User: The target is a DUF3883 domain-containing protein from Proteus mirabilis, possibly just one domain of it, and the binder is an 84-residue minibinder.

Target: MDTSSNSPYDLECHKNNTFRRVEVKGTTTEGDAVYVTRNEVLSAHSAECETDLYIVNNIDIFLQKDGNYYANGGLVNIIKNWKPEEKCLEATVYRYHLSKR

Starting binder: QEKYSDKEKAFYSKYALNPLFSAASINEDGSLVIDAKNLIESFSVDPNSEEGKKIIKAFLKALKENLEKKTGIPVIFTGDPYEN

Here is the predicted structure of the unmutated complex.
């Protein structure tokens, strides 16, 4: 507990006497892969924090004649205590820091 | 077999470049709280355009409804600039 007893971080940390995070990934694809950041991977491997991964895939978005967008479908998968394996990860984007040359 | 025209398929393919989502948490009352600000900013569509707003709103509604149906847990978005 830092300086606030009711901060959002405290609520995440104190549930069930373990630090627990939820990552939520939605996609309009079939969800055979989702995009995760390096920080999300590092956090998921933290010994101080368990991370659950919630995936909602196959969200179909379409335009109707009234000019509005509507969504249909969706399938939910939940991976409890998600520990991303290196063999399942592929680097896709790098940030190149010009000031560090 | 194909319900969608090539134009509609190209439209859906564009949005499959997929938002990165921010962390979520469970409230004391058991609800799932999702930080919508980072989620909205991670879409490949312009979140400030009228069309982009409509697309993102439809996506967020579907995300909420699917999660609530699956888990029985209320889903709450925080930091959502579109709450109207």
């Amino acid at each position: 507990m830092d300086t606030s007893s009711n901060s959002p971080y405290d609520l995440e940390c104190h549930k069930n006497n373990t630090f627990r995070r939820v990552e939520v990934k939605g996609t309009t694809t079939e969800g055979d892969a989702v995009y995760v950041t390096r920080n999300e991977v590092l956090s998921a491997h933290s010994a101080e924090c368990e991370t659950d991964l919630y995936i909602v895939n196959n969200i179909d978005i379409f335009l109707q004649k009234d000019g509005n967008y509507y969504a249909n479908g969706g399938l939910v998968n939940i991976i409890k205590n998600w520990k991303p394996e290196e063999k399942c990860l592929e680097a896709t984007v790098y940030r190149y820091h010009l000031s560090k040359r | 077999q194909e319900k969608y025209s090539d134009k509609e398929k190209a439209f859906y393919s564009k949005y499959a470049l997929n938002p990165l989502f921010s962390a979520a948490s469970i409230n004391e009352d058991g609800s799932l709280v999702i930080d919508a600000k980072n989620l909205i900013e991670s879409f490949s569509v312009d979140p400030n355009s009228e069309e982009g707003k409509k697309i993102i709103k439809a996506f967020l509604k579907a995300l909420k409804e699917n999660l609530e149906k699956k888990t029985g847990i209320p889903v709450i978005f925080t930091g959502d600039p579109y709450e109207n």

What is the site like?

Model: It is mostly β-strand. The binder pairs a strand with the target's V22 and lays its third helix across a largely hydrophobic surface that includes the target's V24, Y54, V56, I59, I61, Y69 and V76. All structures and binding changes here come from a model's assessment of each variant's interface, not from measurement.

User: The starting binder is our template. What does A23M/I55F/L63K do?

Model: Computed binding goes down sharply, and no reliable complex emerges. In the template, I55 lies against target Y69 and L63 against target V24 and V56, while A23 only grazes the target. Lysine may bring charge into that greasy patch, or the larger residues may crowd the interface.

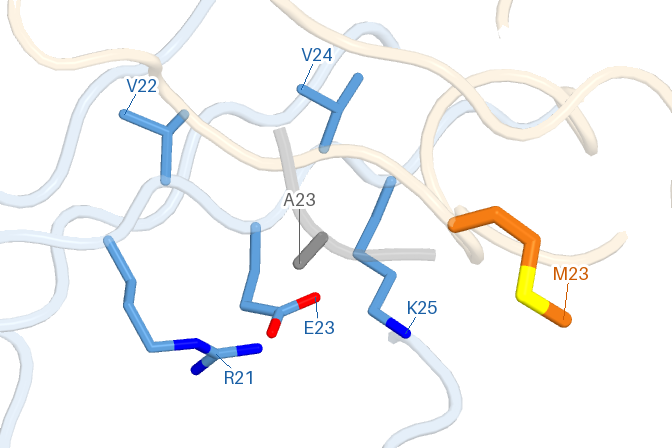
A23M is overlaid on the template's pose near target V22 and E23, with the old side chain gray, the new one orange and target residues blue. Throughout, dashed lines are the polar contacts of just the one model drawn; the discussion ignores those that don't recur across predictions.

User: And F11E/N27K/F59M/L63T?

Model: This is predicted to bind better and becomes the template. The slimmer M59 keeps F59's contacts with target T27, T28 and I61, T63 only brushes L63's former partners, and E11 gives up target Y69. K27 comes near target T18 and F19. The binder shifts, and its I26 gains a backbone hydrogen bond to target R20. Smaller helix residues may let the strands pair further, though no change is isolated.

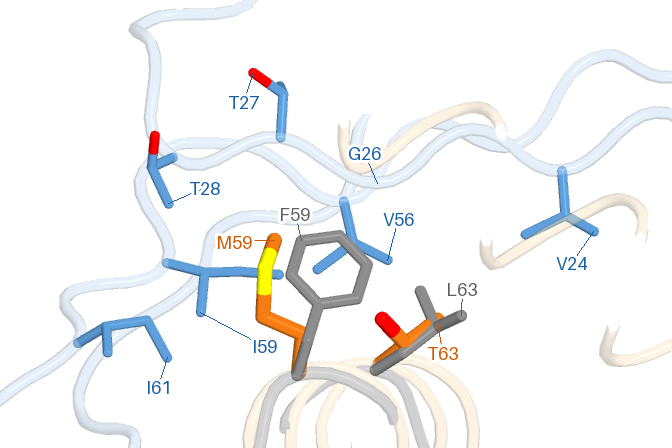
F59M and L63T are shown with target V24, T28, V56 and I61.

User: What about Y12V/K27N/E28V/E51M?

Model: The predicted effect is negative. M51 still touches target Y69 but cannot form E51's hydrogen bond. Positions 27 and 28 lose their light contacts with target N17 to F19, and I26 loses its bond to target R20, suggesting weaker strand pairing. Position 12 has no lasting contact either way.

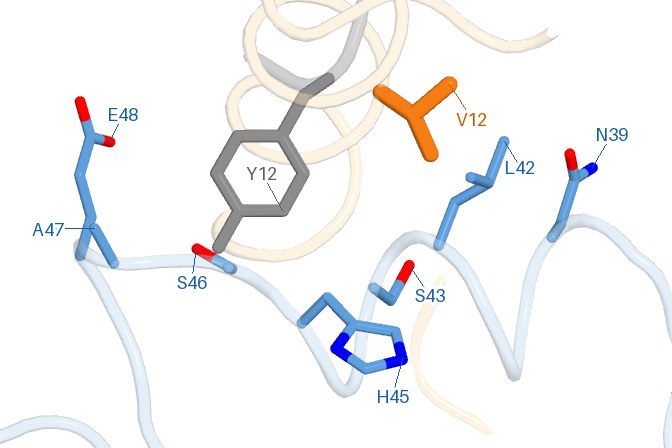
Y12V is shown near target N39, L42 and S43.

User: How does E2K/S22D/A62L fare?

Model: Computed binding is essentially unchanged, so the template stays. L62 extends alanine's contact with target I59 to A71 and N72, and binder E28 bonds to target H14. However, D22 loosens against target R21 and binder M59 leaves target T27, so gains and losses may cancel. K2 makes no lasting contact.

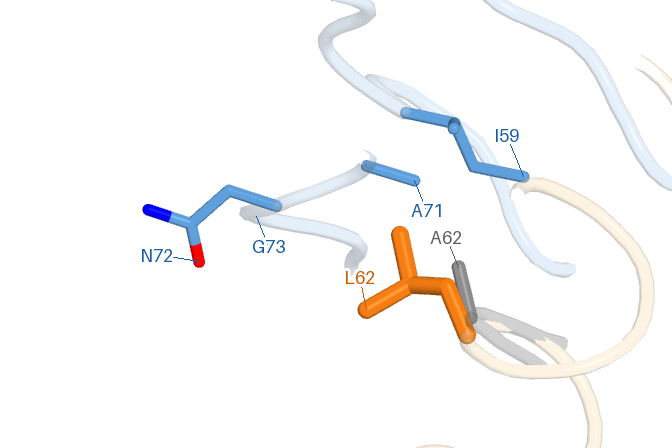
A62L is shown with target I59, A71 and N72.

User: Suppose the round is A36V/A62L.

Model: It is predicted to bind much worse. L62 makes the same contacts as last round, but binder S22 leaves target R21 and M59 leaves target T27 and T28. Suspicion falls on V36, which has no steady target contact but might disturb the binder's second helix from within.

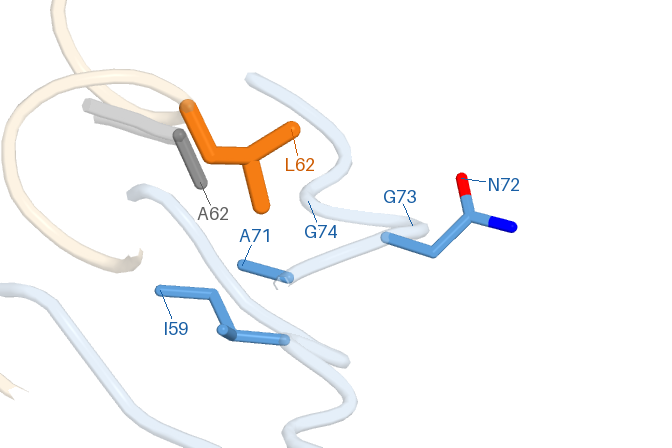
A62L is shown among target I59, A71, N72 and G74.

User: What happens with Y15L/A16L/E51Q/N66F?

Model: The predicted effect is strongly negative, with no dependable pose. In the template, N66 sits against target V56 and G74 and bonds to the backbone of G73, which a phenyl ring cannot do. Q51 could in principle keep E51's bond to target Y69. Y15 and A16 have no steady target contacts to lose.

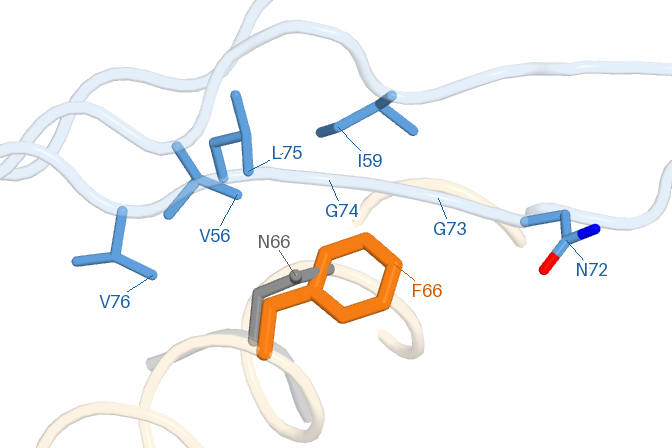
N66F is shown with target V56, G73 and G74.

User: And L17E/A23V/I55K/M59E?

Model: Computed binding falls steeply, and the binder cannot be placed with confidence. I55 covers target I61 and Y69, and M59 covers target T27, T28 and I61. Burying charges there is probably costly, although the changes at 17 and 23, which have little or no target contact, may contribute.

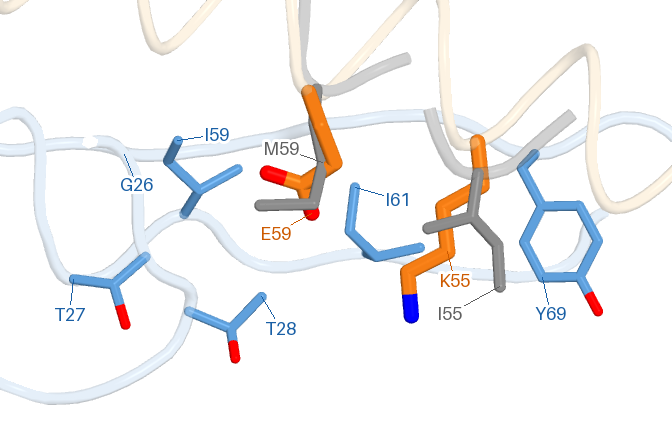
M59E and I55K are overlaid on the template's pose by target T28, I61 and Y69.

User: What does A23L/K27I/L67E give?

Model: A large drop in predicted binding, without a trustworthy complex. L67 nestles against target Y54, V56 and V76, where a carboxylate would shed water with little compensation. That seems the likeliest cause, since A23 and K27 touch the target only lightly.

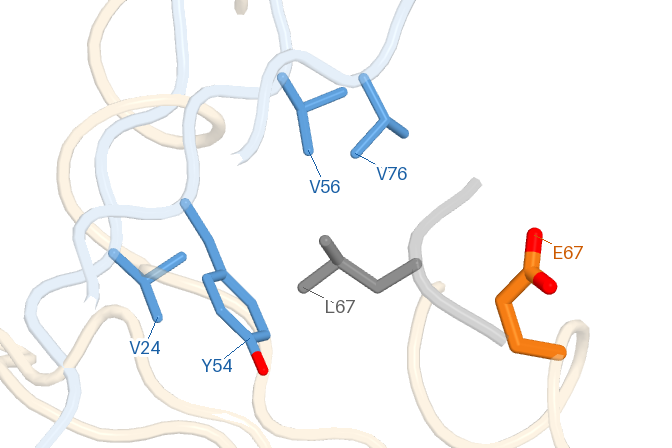
L67E is overlaid on the template's pose among target Y54, V56 and V76.

User: How about E41K/A62L/K70A?

Model: Computed binding goes up, and this becomes the template. L62 again reaches target I59, A71 and N72, A70 keeps lysine's contact with target V76, and K41 has no steady partner. As the pose shifts, binder K27 bonds to the backbone of target N16. A62L has now accompanied neutral, negative and positive results, so its companions evidently matter.

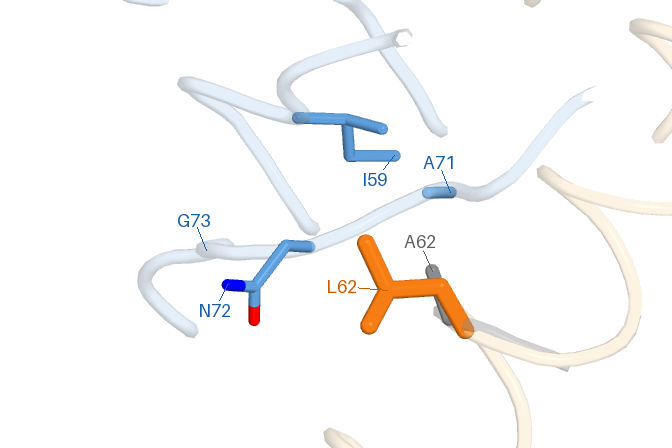
A62L is shown beside target I59, A71, N72 and G73.

User: What is the effect of I26S/S42L/K54V?

Model: It is strongly negative in the prediction, leaving the pose unresolved. I26 pairs with the backbone of target F19 and R20 and contacts both, along with V22. Serine offers less hydrophobic surface and favors strands less. The other changes remove the polar groups available for S42's bond to target G26 and K54's to target G67.

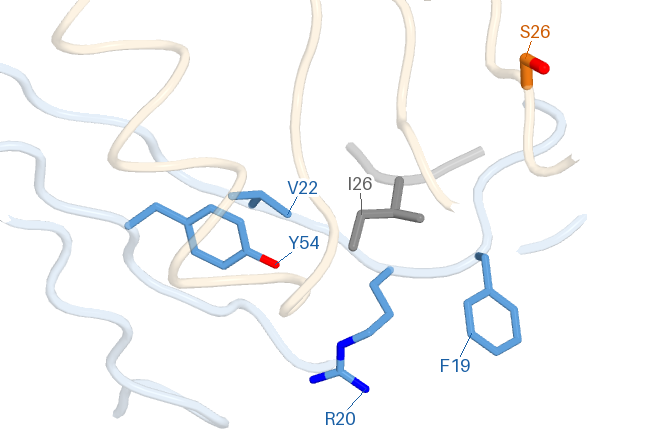
I26S is overlaid on the template's pose with target F19, R20 and V22.

User: And L20H/I26Y/I34F/E51L?

Model: This is predicted to bind far worse, with no credible arrangement. Aromatic rings may be too bulky where I26 meets target V22 and I34 meets target V24. L51 also cannot hydrogen-bond to target Y69, and H20 replaces a leucine that touches target E12.

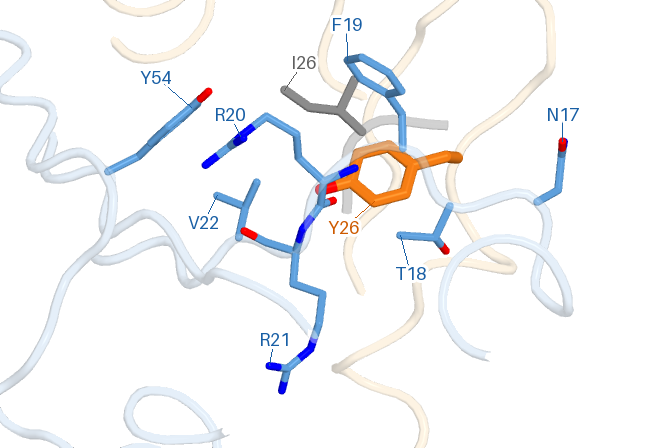
I26Y is overlaid on the template's pose near target F19, V22 and Y54.

User: What about A16K/L17Y/L32Q/S42E?

Model: Computed binding drops heavily, and the model finds no convincing pose. Q32 puts a polar group where leucine meets target V22 and Y54. E42 may not fit where the small serine lies against target K25 and bonds to G26. Positions 16 and 17, which skim target N39, also grow.

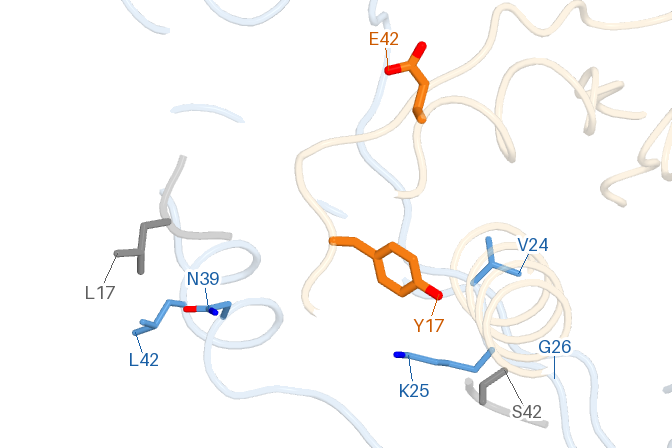
L17Y and S42E are overlaid on the template's pose near target K25, G26, N39 and L42.

User: How does S25L/I26N/K54W do?

Model: Much worse in predicted binding, and the placement is uncertain. Asparagine is polar and a poor strand former, so it probably cannot support I26's pairing. S25's contact with target T18 and K54's contacts with target G67 and Y69 are also at stake.

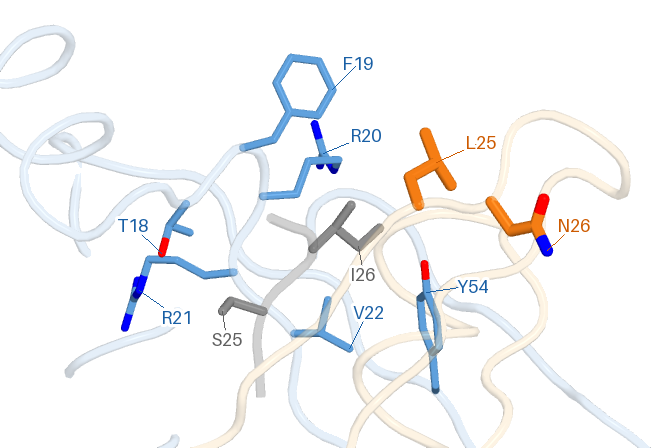
I26N and S25L are overlaid on the template's pose with target T18, F19, R20 and V22.

User: What follows from F21K/A24V/E51S?

Model: The predicted effect is large and negative. V24 keeps alanine's backbone bond to target V22 and adds contact with the target's own V24. Yet the binder shifts, losing the bonds from I26 to target F19 and K27 to target N16, perhaps because valine pries the strands apart. S51 also loses the bond to target Y69, and K21 a faint contact with target S43.

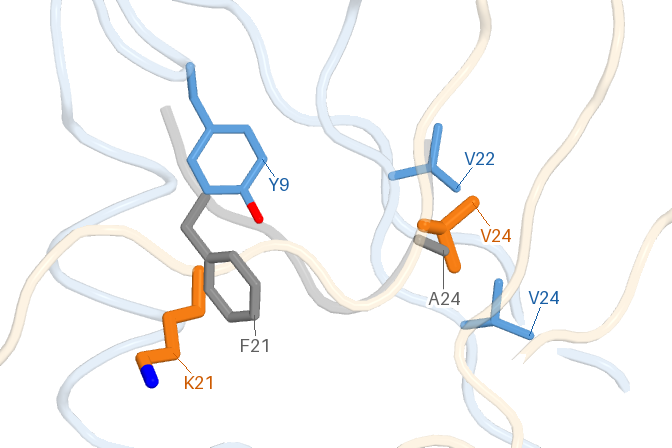
A24V and F21K are shown with target Y9, V22 and V24.

User: And S25E/I26Y/K27L/T63F?

Model: Computed binding goes down substantially. Y26 bonds to target Y54 but loses the backbone pairing with F19 and R20. E25 leaves target T18, and L27 loses lysine's bonds to target N16 and T18. F63 adds contact with target V24, G26 and V56, apparently too little to offset the unzipped strand.

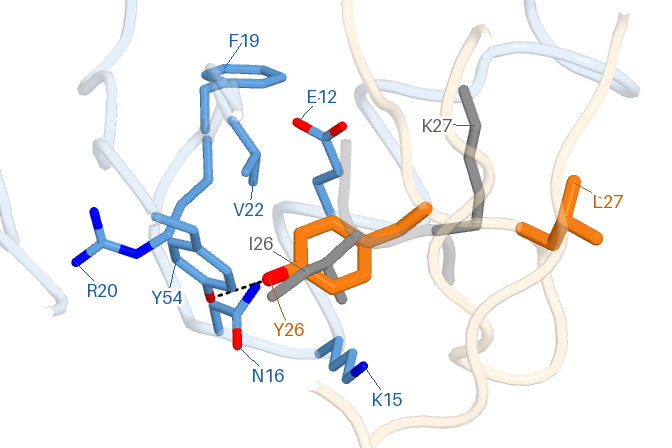
I26Y and K27L are shown with target N16, F19, R20 and Y54.

User: What does L17Q/A24I/I34T/E51Q do?

Model: It is predicted to bind considerably worse. Q51 preserves the bond to target Y69, and T34 gains one to the backbone of target V22. But I24 loses alanine's pairing with that residue, I26 loses its bond to target F19, and Q17 loses its faint contacts. As with valine, a branched side chain at 24 may obstruct the strand.

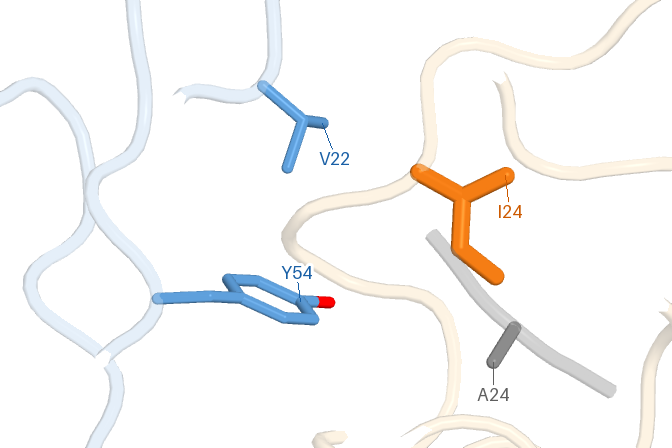
A24I is shown by target V22 and Y54, with the old binder laid onto the new pose.

User: How about F43Y/S49T?

Model: The predicted effect is positive, making this the template. Y43 rests against target G26 as phenylalanine does, and position 49 has no steady contact before or after. Elsewhere, binder Y15 gains a hydrogen bond to target N39, while M59 leaves target T28. The changed residues' own contacts do not explain the gain.

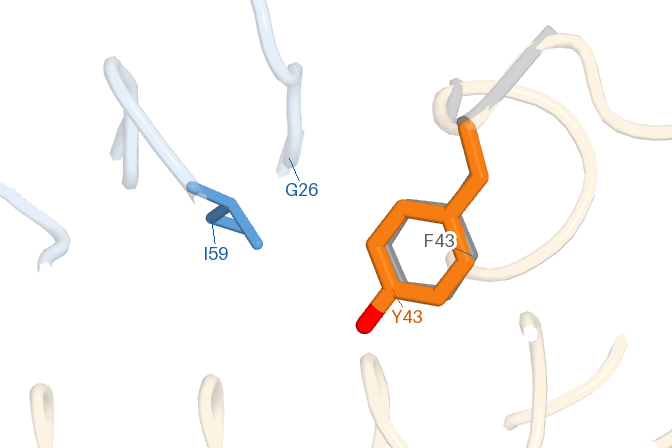
F43Y is shown with target G26 and I59.

User: And A16Q/E28A/Y43D/A70H?

Model: Computed binding falls a long way, and the binder adopts a different pose. Q16 loses alanine's backbone bond to target R21, and A28 loses the pairing with target N17. D43 trades target G26 for a bond to Y35, while H70 still touches target V76. Losing several anchors together may explain the move.

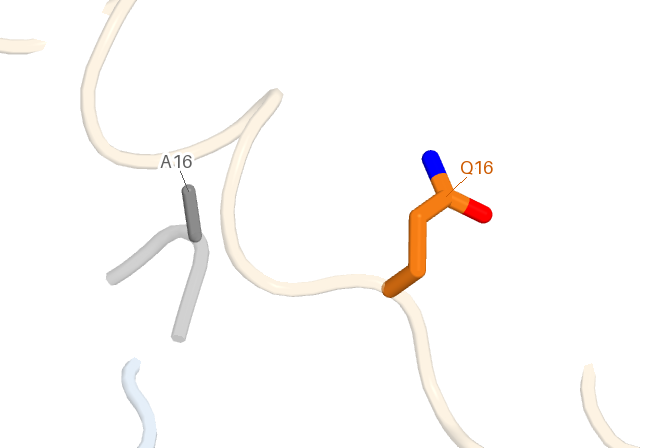
A16Q is shown with the old binder laid onto the new pose and no target residue close enough to draw.

User: What about Y4F/L17F/K54E/A70Y?

Model: This is predicted to bind far worse. E54 loses lysine's bond to the backbone of target G67 and scarcely reaches Y69, plausibly because a carboxylate cannot donate to a carbonyl. F17 moves from target E48 to S46, and binder Y15 loses target N39. Y70 adds target I78 without rescuing the result, and F4 has no steady contact.

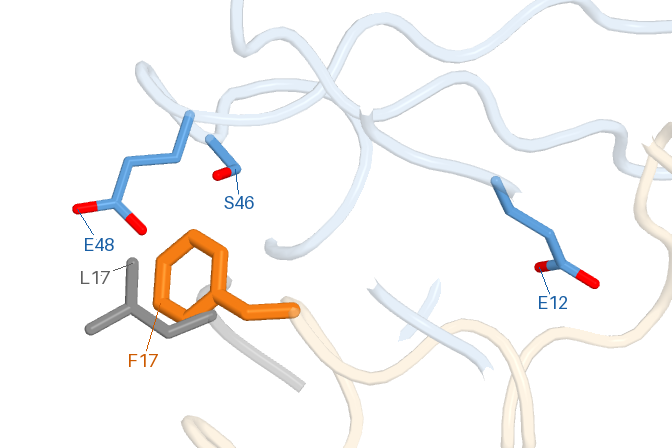
L17F is shown with target E12, S46 and E48.

User: Which design is best overall, and what does this target want?

Model: The best carries F11E/N27K/F59M/L63T, E41K/A62L/K70A and F43Y/S49T. It is predicted to bind far better than the start, with a confidently modelled interface.

Final binder: QEKYSDKEKAEYSKYALNPLFSAASIKEDGSLVIDAKNLIKSYSVDPNTEEGKKIIKAMLKLTKENLEKATGIPVIFTGDPYEN

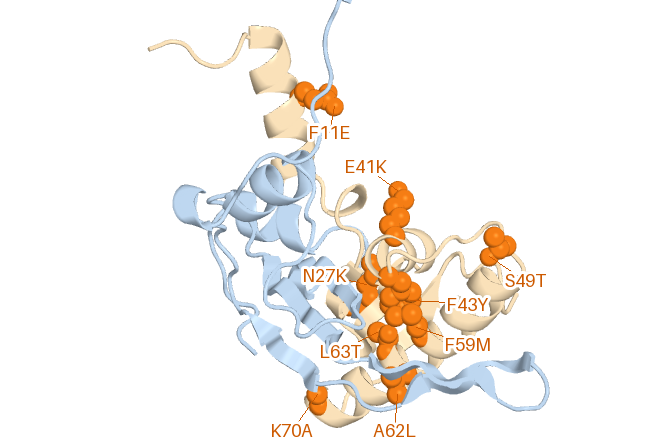
The final complex has the target in pale blue, the binder in pale orange and side chains that differ from the start as orange spheres.

Because the changes come in groups, single-position preferences are inferences. The predictions favor a binder strand paired along target N17 to V22, with small A24, hydrophobic I26 and a hydrogen-bonding K27. They also favor nonpolar side chains on the target's hydrophobic face: L32 and I34 at target V22 and V24, I55, M59 and L62 around target I59 and I61, and L67 at target Y54, V56 and V76.

Around that core, they favor polar anchors: binder Y15 to target N39, S42 to G26, E51 to Y69, K54 to G67 and N66 to G73. They disfavor charges at binder positions 55, 59 and 67, branching at 24, replacing I26, and extra contact gained at the expense of strand pairing.